The starting design is a 64-residue minibinder modelled against a host attachment family protein from Pseudorhodoplanes sp., possibly a single domain of it. The binder lays its second helix across a strand and neighboring loops of the target, while its first helix adds contacts at one edge. None of these binders has been made or assayed, and all structures and binding effects are computed.

Target sequence: MSSKPVKIEQGEWVVVCDGSKALFLQNAGDAKFPNLQTREVMEQEVPATSEIGTDKPGRSYSSVGAGRSAVEQTDFHTQQEEEFLRSIMAKLDAAAQAGKMKSIIMVAPPRAIGVLRQHYTHALKQAVREEIQKDYVKMPVYEIEKHLAAA

Starting design: MSLEELFRFYDARFLYYKRYLEENPDPGSPEYEEYMAALDKAHNRAGRYRFKIRRAEEELEALQ

Predicted starting complex, target first:
Amino acid sequence: MSSKPVKIEQGEWVVVCDGSKALFLQNAGDAKFPNLQTREVMEQEVPATSEIGTDKPGRSYSSVGAGRSAVEQTDFHTQQEEEFLRSIMAKLDAAAQAGKMKSIIMVAPPRAIGVLRQHYTHALKQAVREEIQKDYVKMPVYEIEKHLAAA
Amino acid sequence: MSLEELFRFYDARFLYYKRYLEENPDPGSPEYEEYMAALDKAHNRAGRYRFKIRRAEEELEALQ
């Protein structure tokens, strides 16, 4: 990873997400020795396609829409991911307006960042000071710390 | 136990869980997820003691 080091101030929030999971981390250390502590985790629970398919009758109606079913499944997953990302921003907006999150670093893959940008409020534009387009949500927190602090 | 001893204790547990997970990668299994949670907890505890140690060192340096 060749990204620029990010200085995380004491008490600053780091929100790491993708379309299905979000980590709300707060730096309990300081900029020289960060210590990101997990305060909350949000996960999107999306029913597996096989579970959804079990509601279908045993007749061949689904074969008529095979190509259409693939498009519908893609649209469903995209919609669920966008709804999840919107819910993250609503939660952050409420926290920012309440003064509970005054400085936020957003970390998400490029596609997720594009969706999140559609939901910035005035409060979030003031609170979010940096966006990092990286897919870090699945790694352990100590690795997230390392990647953000690396020179 | 001193702050330094507490740090070393939790840092040693962190390193144990880290090595185990690296040698036994099975993401999504219940055991893997339990060890990931334990890794995170040990890291957080070690980090809290390290921060207290650093704070104490800075206070001592300010007196000199």
């Amino acid at each position: 990873m060749s990204s620029k080091p990010v200085k995380i101030e004491q008490g600053e929030w780091v929100v790491v997400c993708d379309g299905s999971k979000a980590l709300f981390l707060q730096n309990a250390g300081d900029a020289k020795f960060p210590n990101l502590q997990t305060r909350e985790v949000m996960e999107q629970e999306v029913p597996a396609t096989s579970e959804i398919g079990t509601d279908k009758p045993g007749r061949s109606y689904s074969s008529v829409g095979a190509g259409r079913s693939a498009v519908e499944q893609t649209d469903f997953h995209t919609q669920q991911e966008e709804e999840f990302l919107r819910s993250i921003m609503a939660k952050l907006d409420a926290a920012a307006q309440a003064g509970k999150m005054k400085s936020i670093i957003m970390v998400a893959p490029p596609r997720a960042i594009g969706v999140l940008r559609q939901h910035y409020t005035h409060a979030l534009k003031q609170a979010v000071r940096e966006e990092i387009q990286k897919d870090y949500v699945k790694m352990p927190v100590y690795e997230i710390e390392k990647h953000l602090a690396a020179a | 136990m001193s702050l330094e001893e507490l740090f070393r204790f939790y840092d040693a547990r962190f390193l144990y869980y880290k090595r185990y997970l690296e040698e036994n990668p099975d993401p999504g299994s219940p055991e893997y997820e339990e060890y990931m949670a334990a890794l995170d907890k040990a890291h957080n505890r070690a980090g809290r003691y390290r921060f207290k140690i650093r704070r104490a060192e800075e206070e001592l340096e300010a007196l000199q």

At one end of the interface, binder Phe14, Lys18, Met36, Leu39 and His43 gather around target Pro140 and Tyr142. In the middle, binder Asp40, Asn44 and Arg48 meet the strand carrying target Gln37 and Thr38. At the other end, binder Phe51 and Arg54 face the target loop running from Gly29 to Phe33. Each step mutates the current lead, initially this design.

The first step, Phe51Ala, removes a helix 2 ring that rests on target Gly29 and Asp30. The variant behaves in the model as a compromised binder. It cannot be placed reliably on the target, suggesting that a methyl group covers too little of this loop.

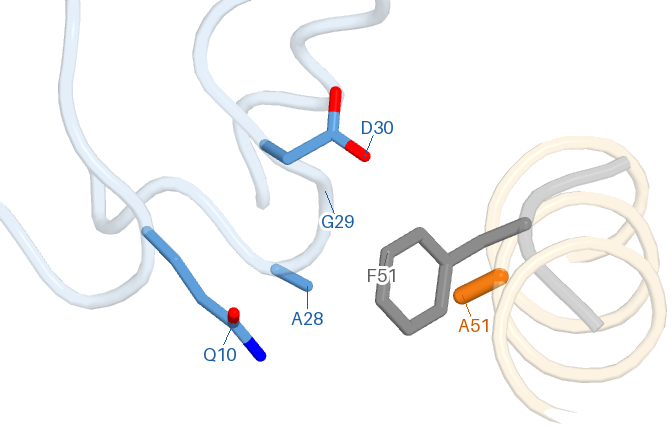
Phe51Ala is shown near target Gly29 and Asp30, with the old side chain in gray, the new one in orange and target residues in blue. Only one of the repeated predictions is pictured each time, with dashes for its possible hydrogen bonds; the text counts only contacts that most of the models share.

Glu22Lys reverses the charge of a helix 1 residue that grazes target Tyr142. Predicted affinity stays about level, and the lead is unchanged. The lysine makes no lasting contact, as suits a peripheral position. Elsewhere, binder Arg48 gains a hydrogen bond to target Gln37, and binder Arg54 loses its salt bridge to target Asp30.

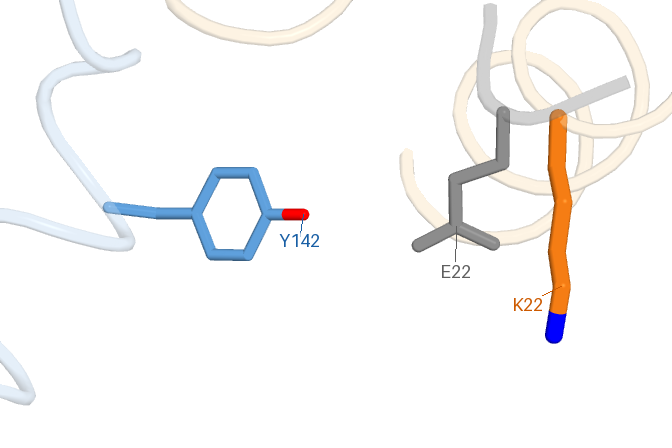
Glu22Lys is shown with target Tyr142.

Leu39Phe enlarges a helix 2 side chain nestled against target Pro140 and Tyr142. In silico, the mutation should lower affinity. No dependable binding mode emerges, perhaps because a rigid ring does not fit the space that leucine fills.

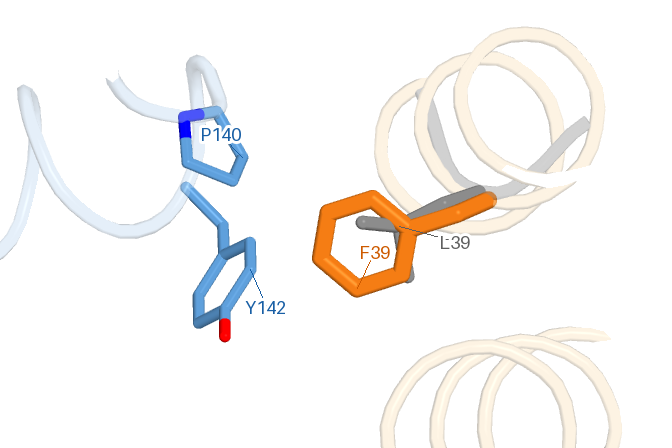
Leu39Phe, laid onto the earlier design's pose, is shown with target Pro140 and Tyr142.

Phe14Tyr adds a hydroxyl to the helix 1 ring that contacts target Tyr142. Relative to the current lead, it is predicted to disfavor complex formation. The variant's position is uncertain, so contacts offer no explanation, although the hydroxyl may be awkward to accommodate at a nonpolar contact.

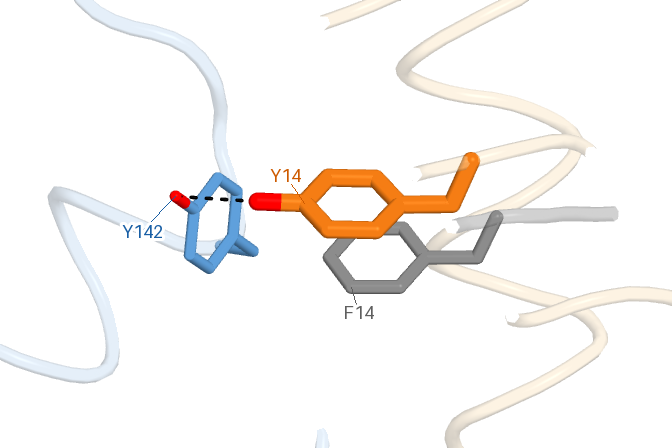
Phe14Tyr is shown beside target Tyr142.

Lys18Ala shortens another helix 1 side chain lying against target Tyr142. The variant is modelled as a weaker binder. It has no well-defined placement, possibly because lysine's long hydrocarbon stem helps enclose the tyrosine ring.

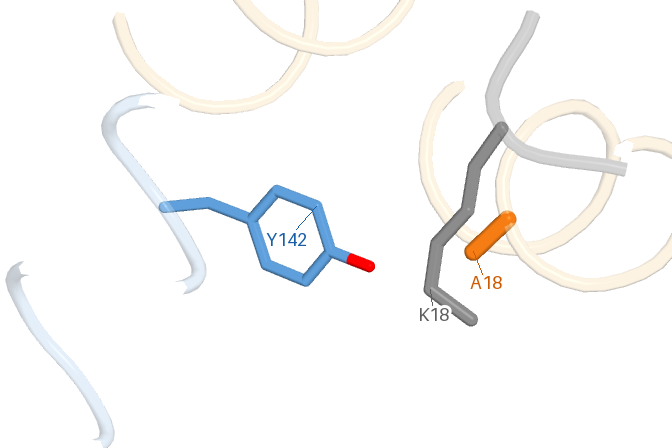
Lys18Ala is shown next to target Tyr142.

Gly47Leu introduces a side chain where helix 2 only brushes target Asn35. Computed affinity falls, and the starting design remains the lead. The complex is no longer predicted with confidence, which suggests little room between helix and target here.

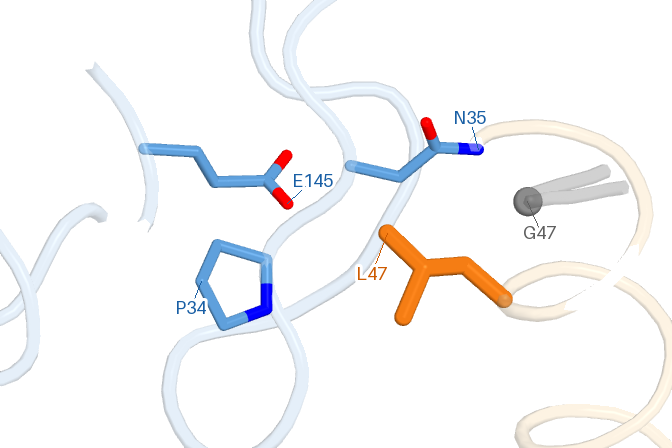
Gly47Leu is shown with target Pro34, Asn35 and Glu145.

Phe51Tyr adds a hydroxyl to the ring on target Gly29 and Asp30. In silico, this should raise affinity, and the variant becomes the current lead. Tyrosine keeps both contacts, reaches target Phe33 and hydrogen-bonds to target Asp30, so it probably suits a loop offering both a surface to cover and a polar partner. Nearby, binder Arg55 meets target Phe33, while binder Arg54 and Glu58 lose their charge interactions with target Asp30. Binder Arg48 hydrogen-bonds to target Gln37 but also nears the like-charged target Arg39.

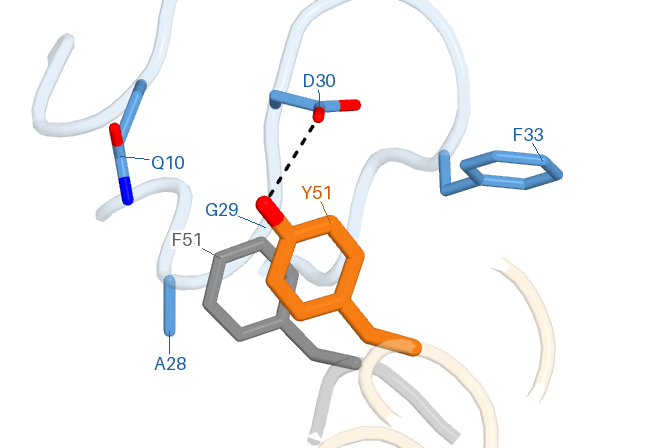
Phe51Tyr is shown with target Gly29, Asp30 and Phe33.

Met36Phe replaces a flexible helix 2 side chain that touches target Pro140. The mutation is predicted to favor complex formation and is carried forward. Phenylalanine contacts the same proline, and binder Arg48 no longer sits close to target Arg39. Aromatic rings often stack well on proline, which may account for the gain.

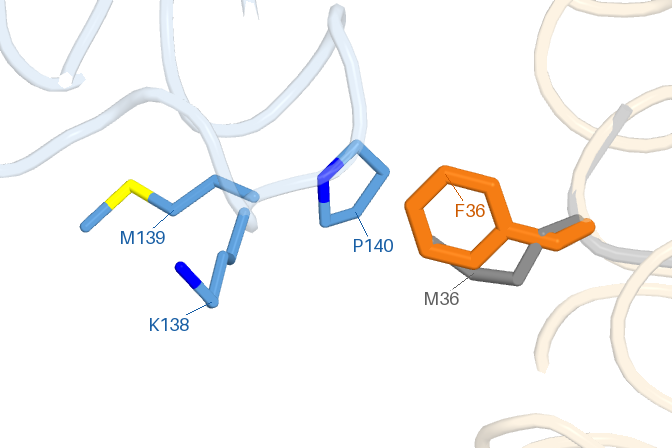
Met36Phe is shown with target Lys138, Met139 and Pro140.

Asn44Glu lengthens and charges a helix 2 residue that contacts target Gln37 and shares a backbone hydrogen bond with it. The variant behaves computationally as a greatly improved binder and takes over as lead. Glutamate keeps those interactions and extends to target Thr38, hydrogen-bonding to both its backbone and its side chain, while binder Asp40 gains contact with target Pro140. The longer reach and the carboxylate's capacity to accept hydrogen bonds probably anchor the helix to the strand.

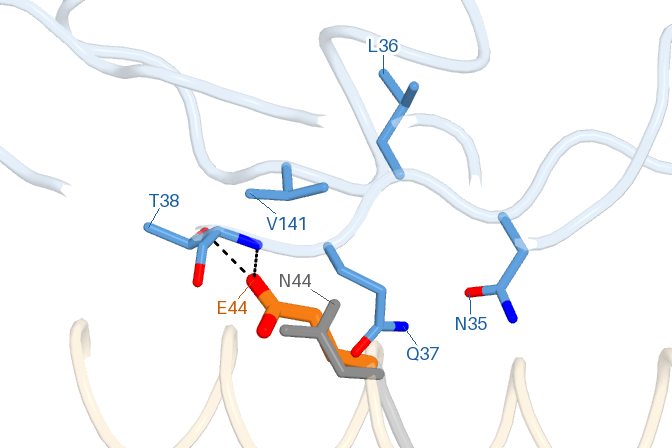
Asn44Glu is shown with target Leu36, Gln37, Thr38 and Val141.

Gly47Asn places a polar side chain on the glycine, which in this lead forms a backbone hydrogen bond with target Asn35. Predicted affinity falls sharply, and the mutation is dropped. The variant finds no reliable docking position. Since leucine also fares poorly here, size is a likelier obstacle than polarity.

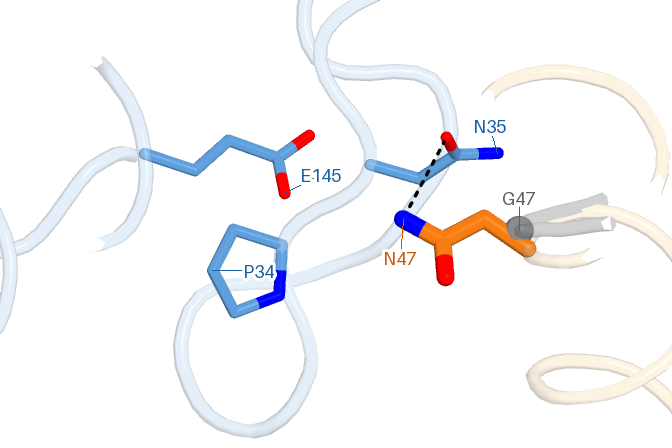
Gly47Asn is shown near target Pro34, Asn35 and Glu145.

The next step combines His43Phe and Arg48Thr on helix 2. The histidine contacts target Val141, Tyr142 and Glu145, hydrogen-bonding to the last, and the arginine lies against target Gln37 and hydrogen-bonds to it. In silico, the pair should raise affinity, and both mutations enter the lead. Phe43 keeps the same neighbors without the hydrogen bond, Thr48 only skims target Asn35 and Gln37, and binder Tyr51 gains contact with target Asn35. Better nonpolar packing at 43 or less crowding at 48 could be responsible, but neither mutation is tried alone.

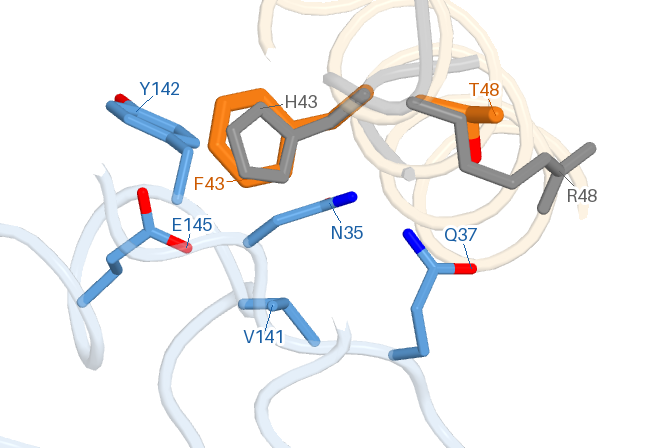
His43Phe and Arg48Thr are shown with target Asn35, Gln37, Val141, Tyr142 and Glu145.

Glu44Val substitutes a short, nonpolar side chain for the glutamate, which hydrogen-bonds to target Gln37 and Thr38 and now also touches target Val141. Relative to the current lead, it is predicted to strongly disfavor complex formation. Valine retains only a contact with target Gln37, and binder Tyr51 loses target Asn35. The missing hydrogen bonds are the likely cause.

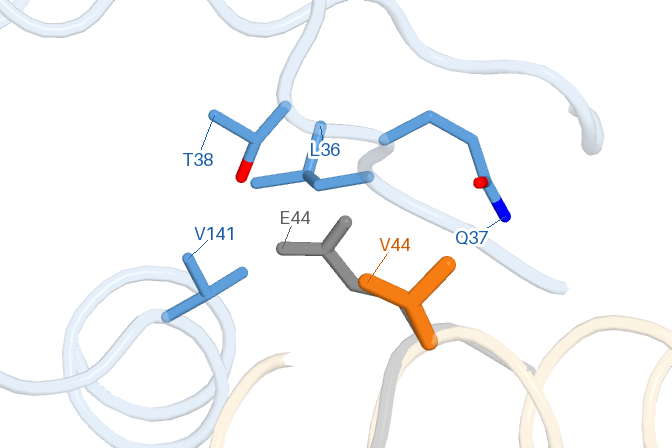
Glu44Val is shown with target Gln37, Thr38 and Val141.

Phe14Tyr and Glu44Asn together alter the ring on target Tyr142 and the glutamate bonded to the target strand. The variant is modelled as a severely compromised binder. Tyr14 still contacts target Tyr142. Asn44 keeps its hydrogen bonds involving backbone atoms but loses the one to the side chain of target Thr38, along with its packing against that residue and target Val141. Earlier steps favor both phenylalanine and glutamate over these replacements, so both mutations may contribute.

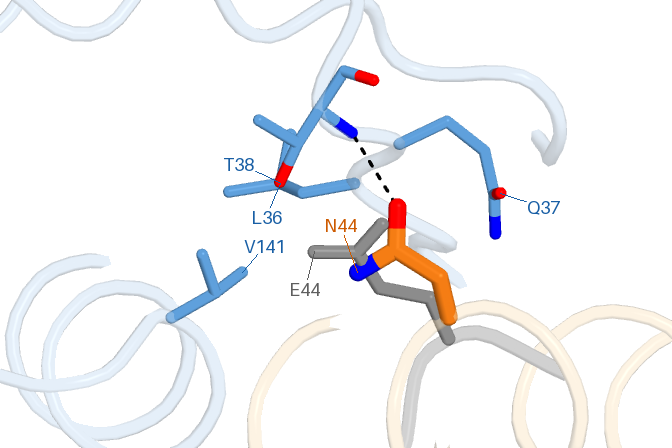
Glu44Asn is shown with target Gln37, Thr38 and Val141.

Phe14Leu trades the ring on target Tyr142 for a smaller aliphatic group. Computed affinity falls, so phenylalanine stays. Leucine makes no persistent contact with the target, and binder Tyr51 loses target Asn35. Hydrophobicity alone appears insufficient without the ring's reach.

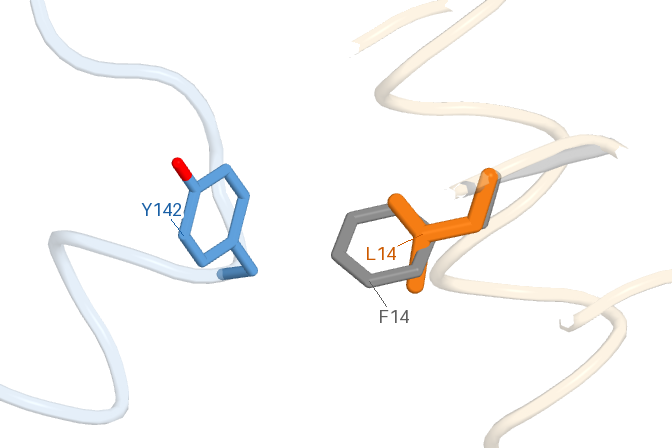
Phe14Leu is shown beside target Tyr142.

Gly47Leu is next applied to the current lead, where the glycine lightly touches target Asn35. In silico, it should lower affinity substantially. Again the binder cannot be positioned reliably, suggesting that the changes around this site have not made room for a bulky residue.

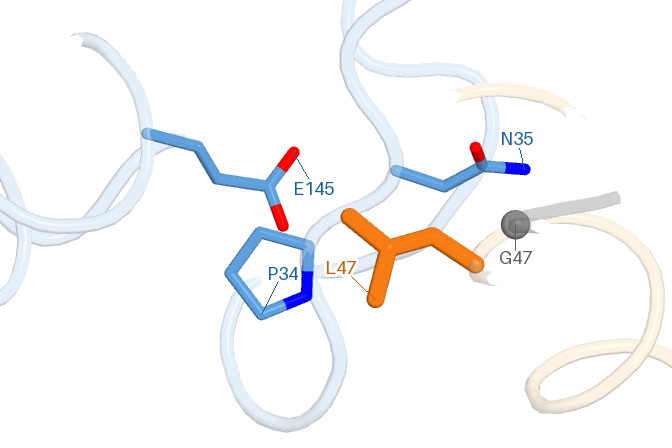
Gly47Leu, laid onto the earlier design's pose, is shown with target Pro34, Asn35 and Glu145.

Arg55Lys and Glu58Lys change the far end of helix 2. In this lead, both original residues rest on target Phe33, the arginine forms a salt bridge with target Asp30, and the glutamate contacts target Lys32 and forms a salt bridge with it. The pair is predicted to strongly disfavor complex formation and is not kept. Neither lysine holds a contact, and binder Tyr51 loses target Asn35. Lys55 lacks arginine's flat guanidinium group, and Lys58 may repel target Lys32, but the two effects are not separated.

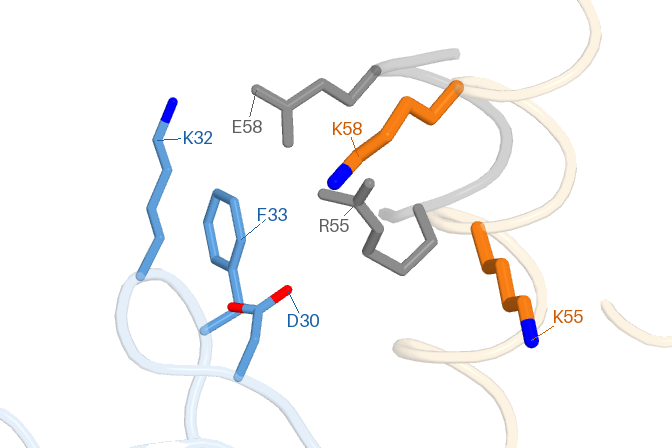
Arg55Lys and Glu58Lys are shown with target Asp30, Lys32 and Phe33.

Glu58Ala removes the carboxylate paired with target Lys32, shortening a side chain that also touches target Phe33. The variant is modelled as roughly equivalent to the current lead, which is retained. Alanine contacts only target Phe33, so the salt bridge seems dispensable. The previous loss therefore more likely reflects the change at 55, the positive charge at 58, or both.

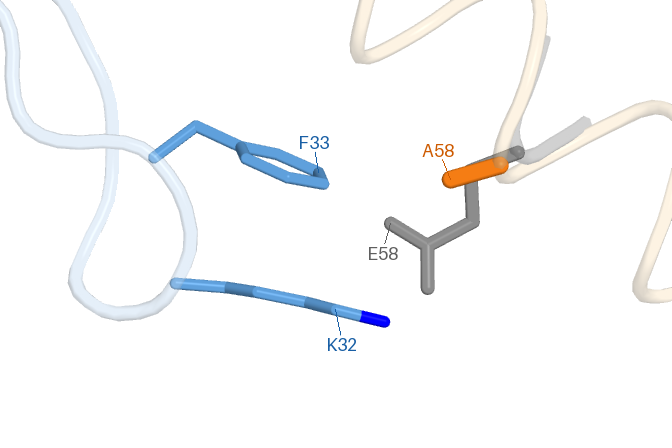
Glu58Ala is shown with target Lys32 and Phe33.

Phe43Tyr adds a hydroxyl to the ring against target Val141, Tyr142 and Glu145. Predicted affinity stays about level, and the lead keeps phenylalanine. Tyrosine preserves those contacts and adds a hydrogen bond to target Glu145, which may merely replace bonds that both groups otherwise make with water.

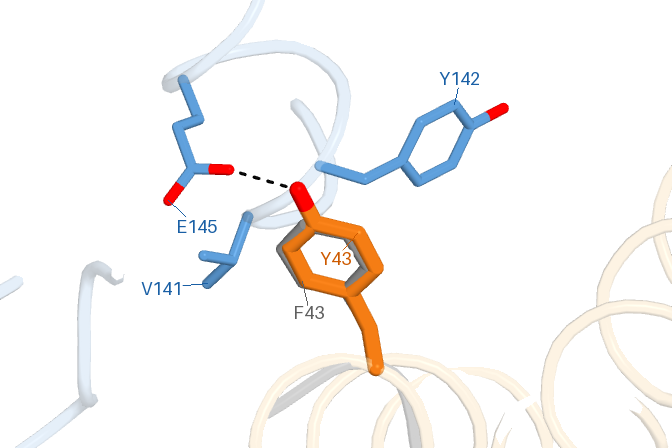
Phe43Tyr is shown with target Val141, Tyr142 and Glu145.

The best design overall carries Met36Phe, His43Phe, Asn44Glu, Arg48Thr and Phe51Tyr. It has a confidently modelled interface and is predicted to bind far better than the starting design.

Final design: MSLEELFRFYDARFLYYKRYLEENPDPGSPEYEEYFAALDKAFERAGTYRYKIRRAEEELEALQ

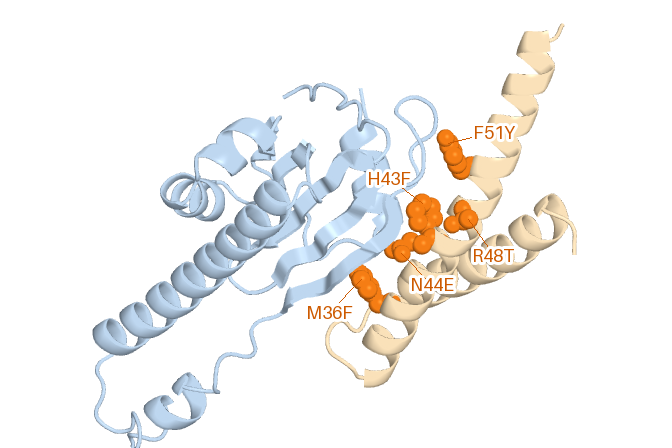
The whole final complex is shown with the target in pale blue, the binder in pale orange and the side chains that differ from the start as orange spheres.

Around target Pro140 and Tyr142, the predictions favor a closely fitted, largely nonpolar cluster on the binder: phenylalanine at 14 and 36, leucine at 39, the long Lys18 side chain, and phenylalanine or tyrosine at 43. In the middle, they favor glutamate at 44, the source of the largest predicted gain, probably because it reaches both the backbone and side chain of target Thr38. Binder Asp40, never varied, adds a hydrogen bond to the backbone of target Val141. Glycine is preferred at 47, where the helix passes close to target Asn35. At the loop bearing target Asp30 and Phe33, the models favor Tyr51 for its ring and hydroxyl and, less certainly, Arg55.

The predictions argue against leucine or asparagine at 47, a ring at 39, tyrosine or leucine at 14, alanine at 18 or 51, shorter residues at 44, and paired lysines at 55 and 58. Position 22 tolerates a charge reversal, and neither the salt bridge from 58 nor a hydrogen bond from 43 appears necessary for predicted binding.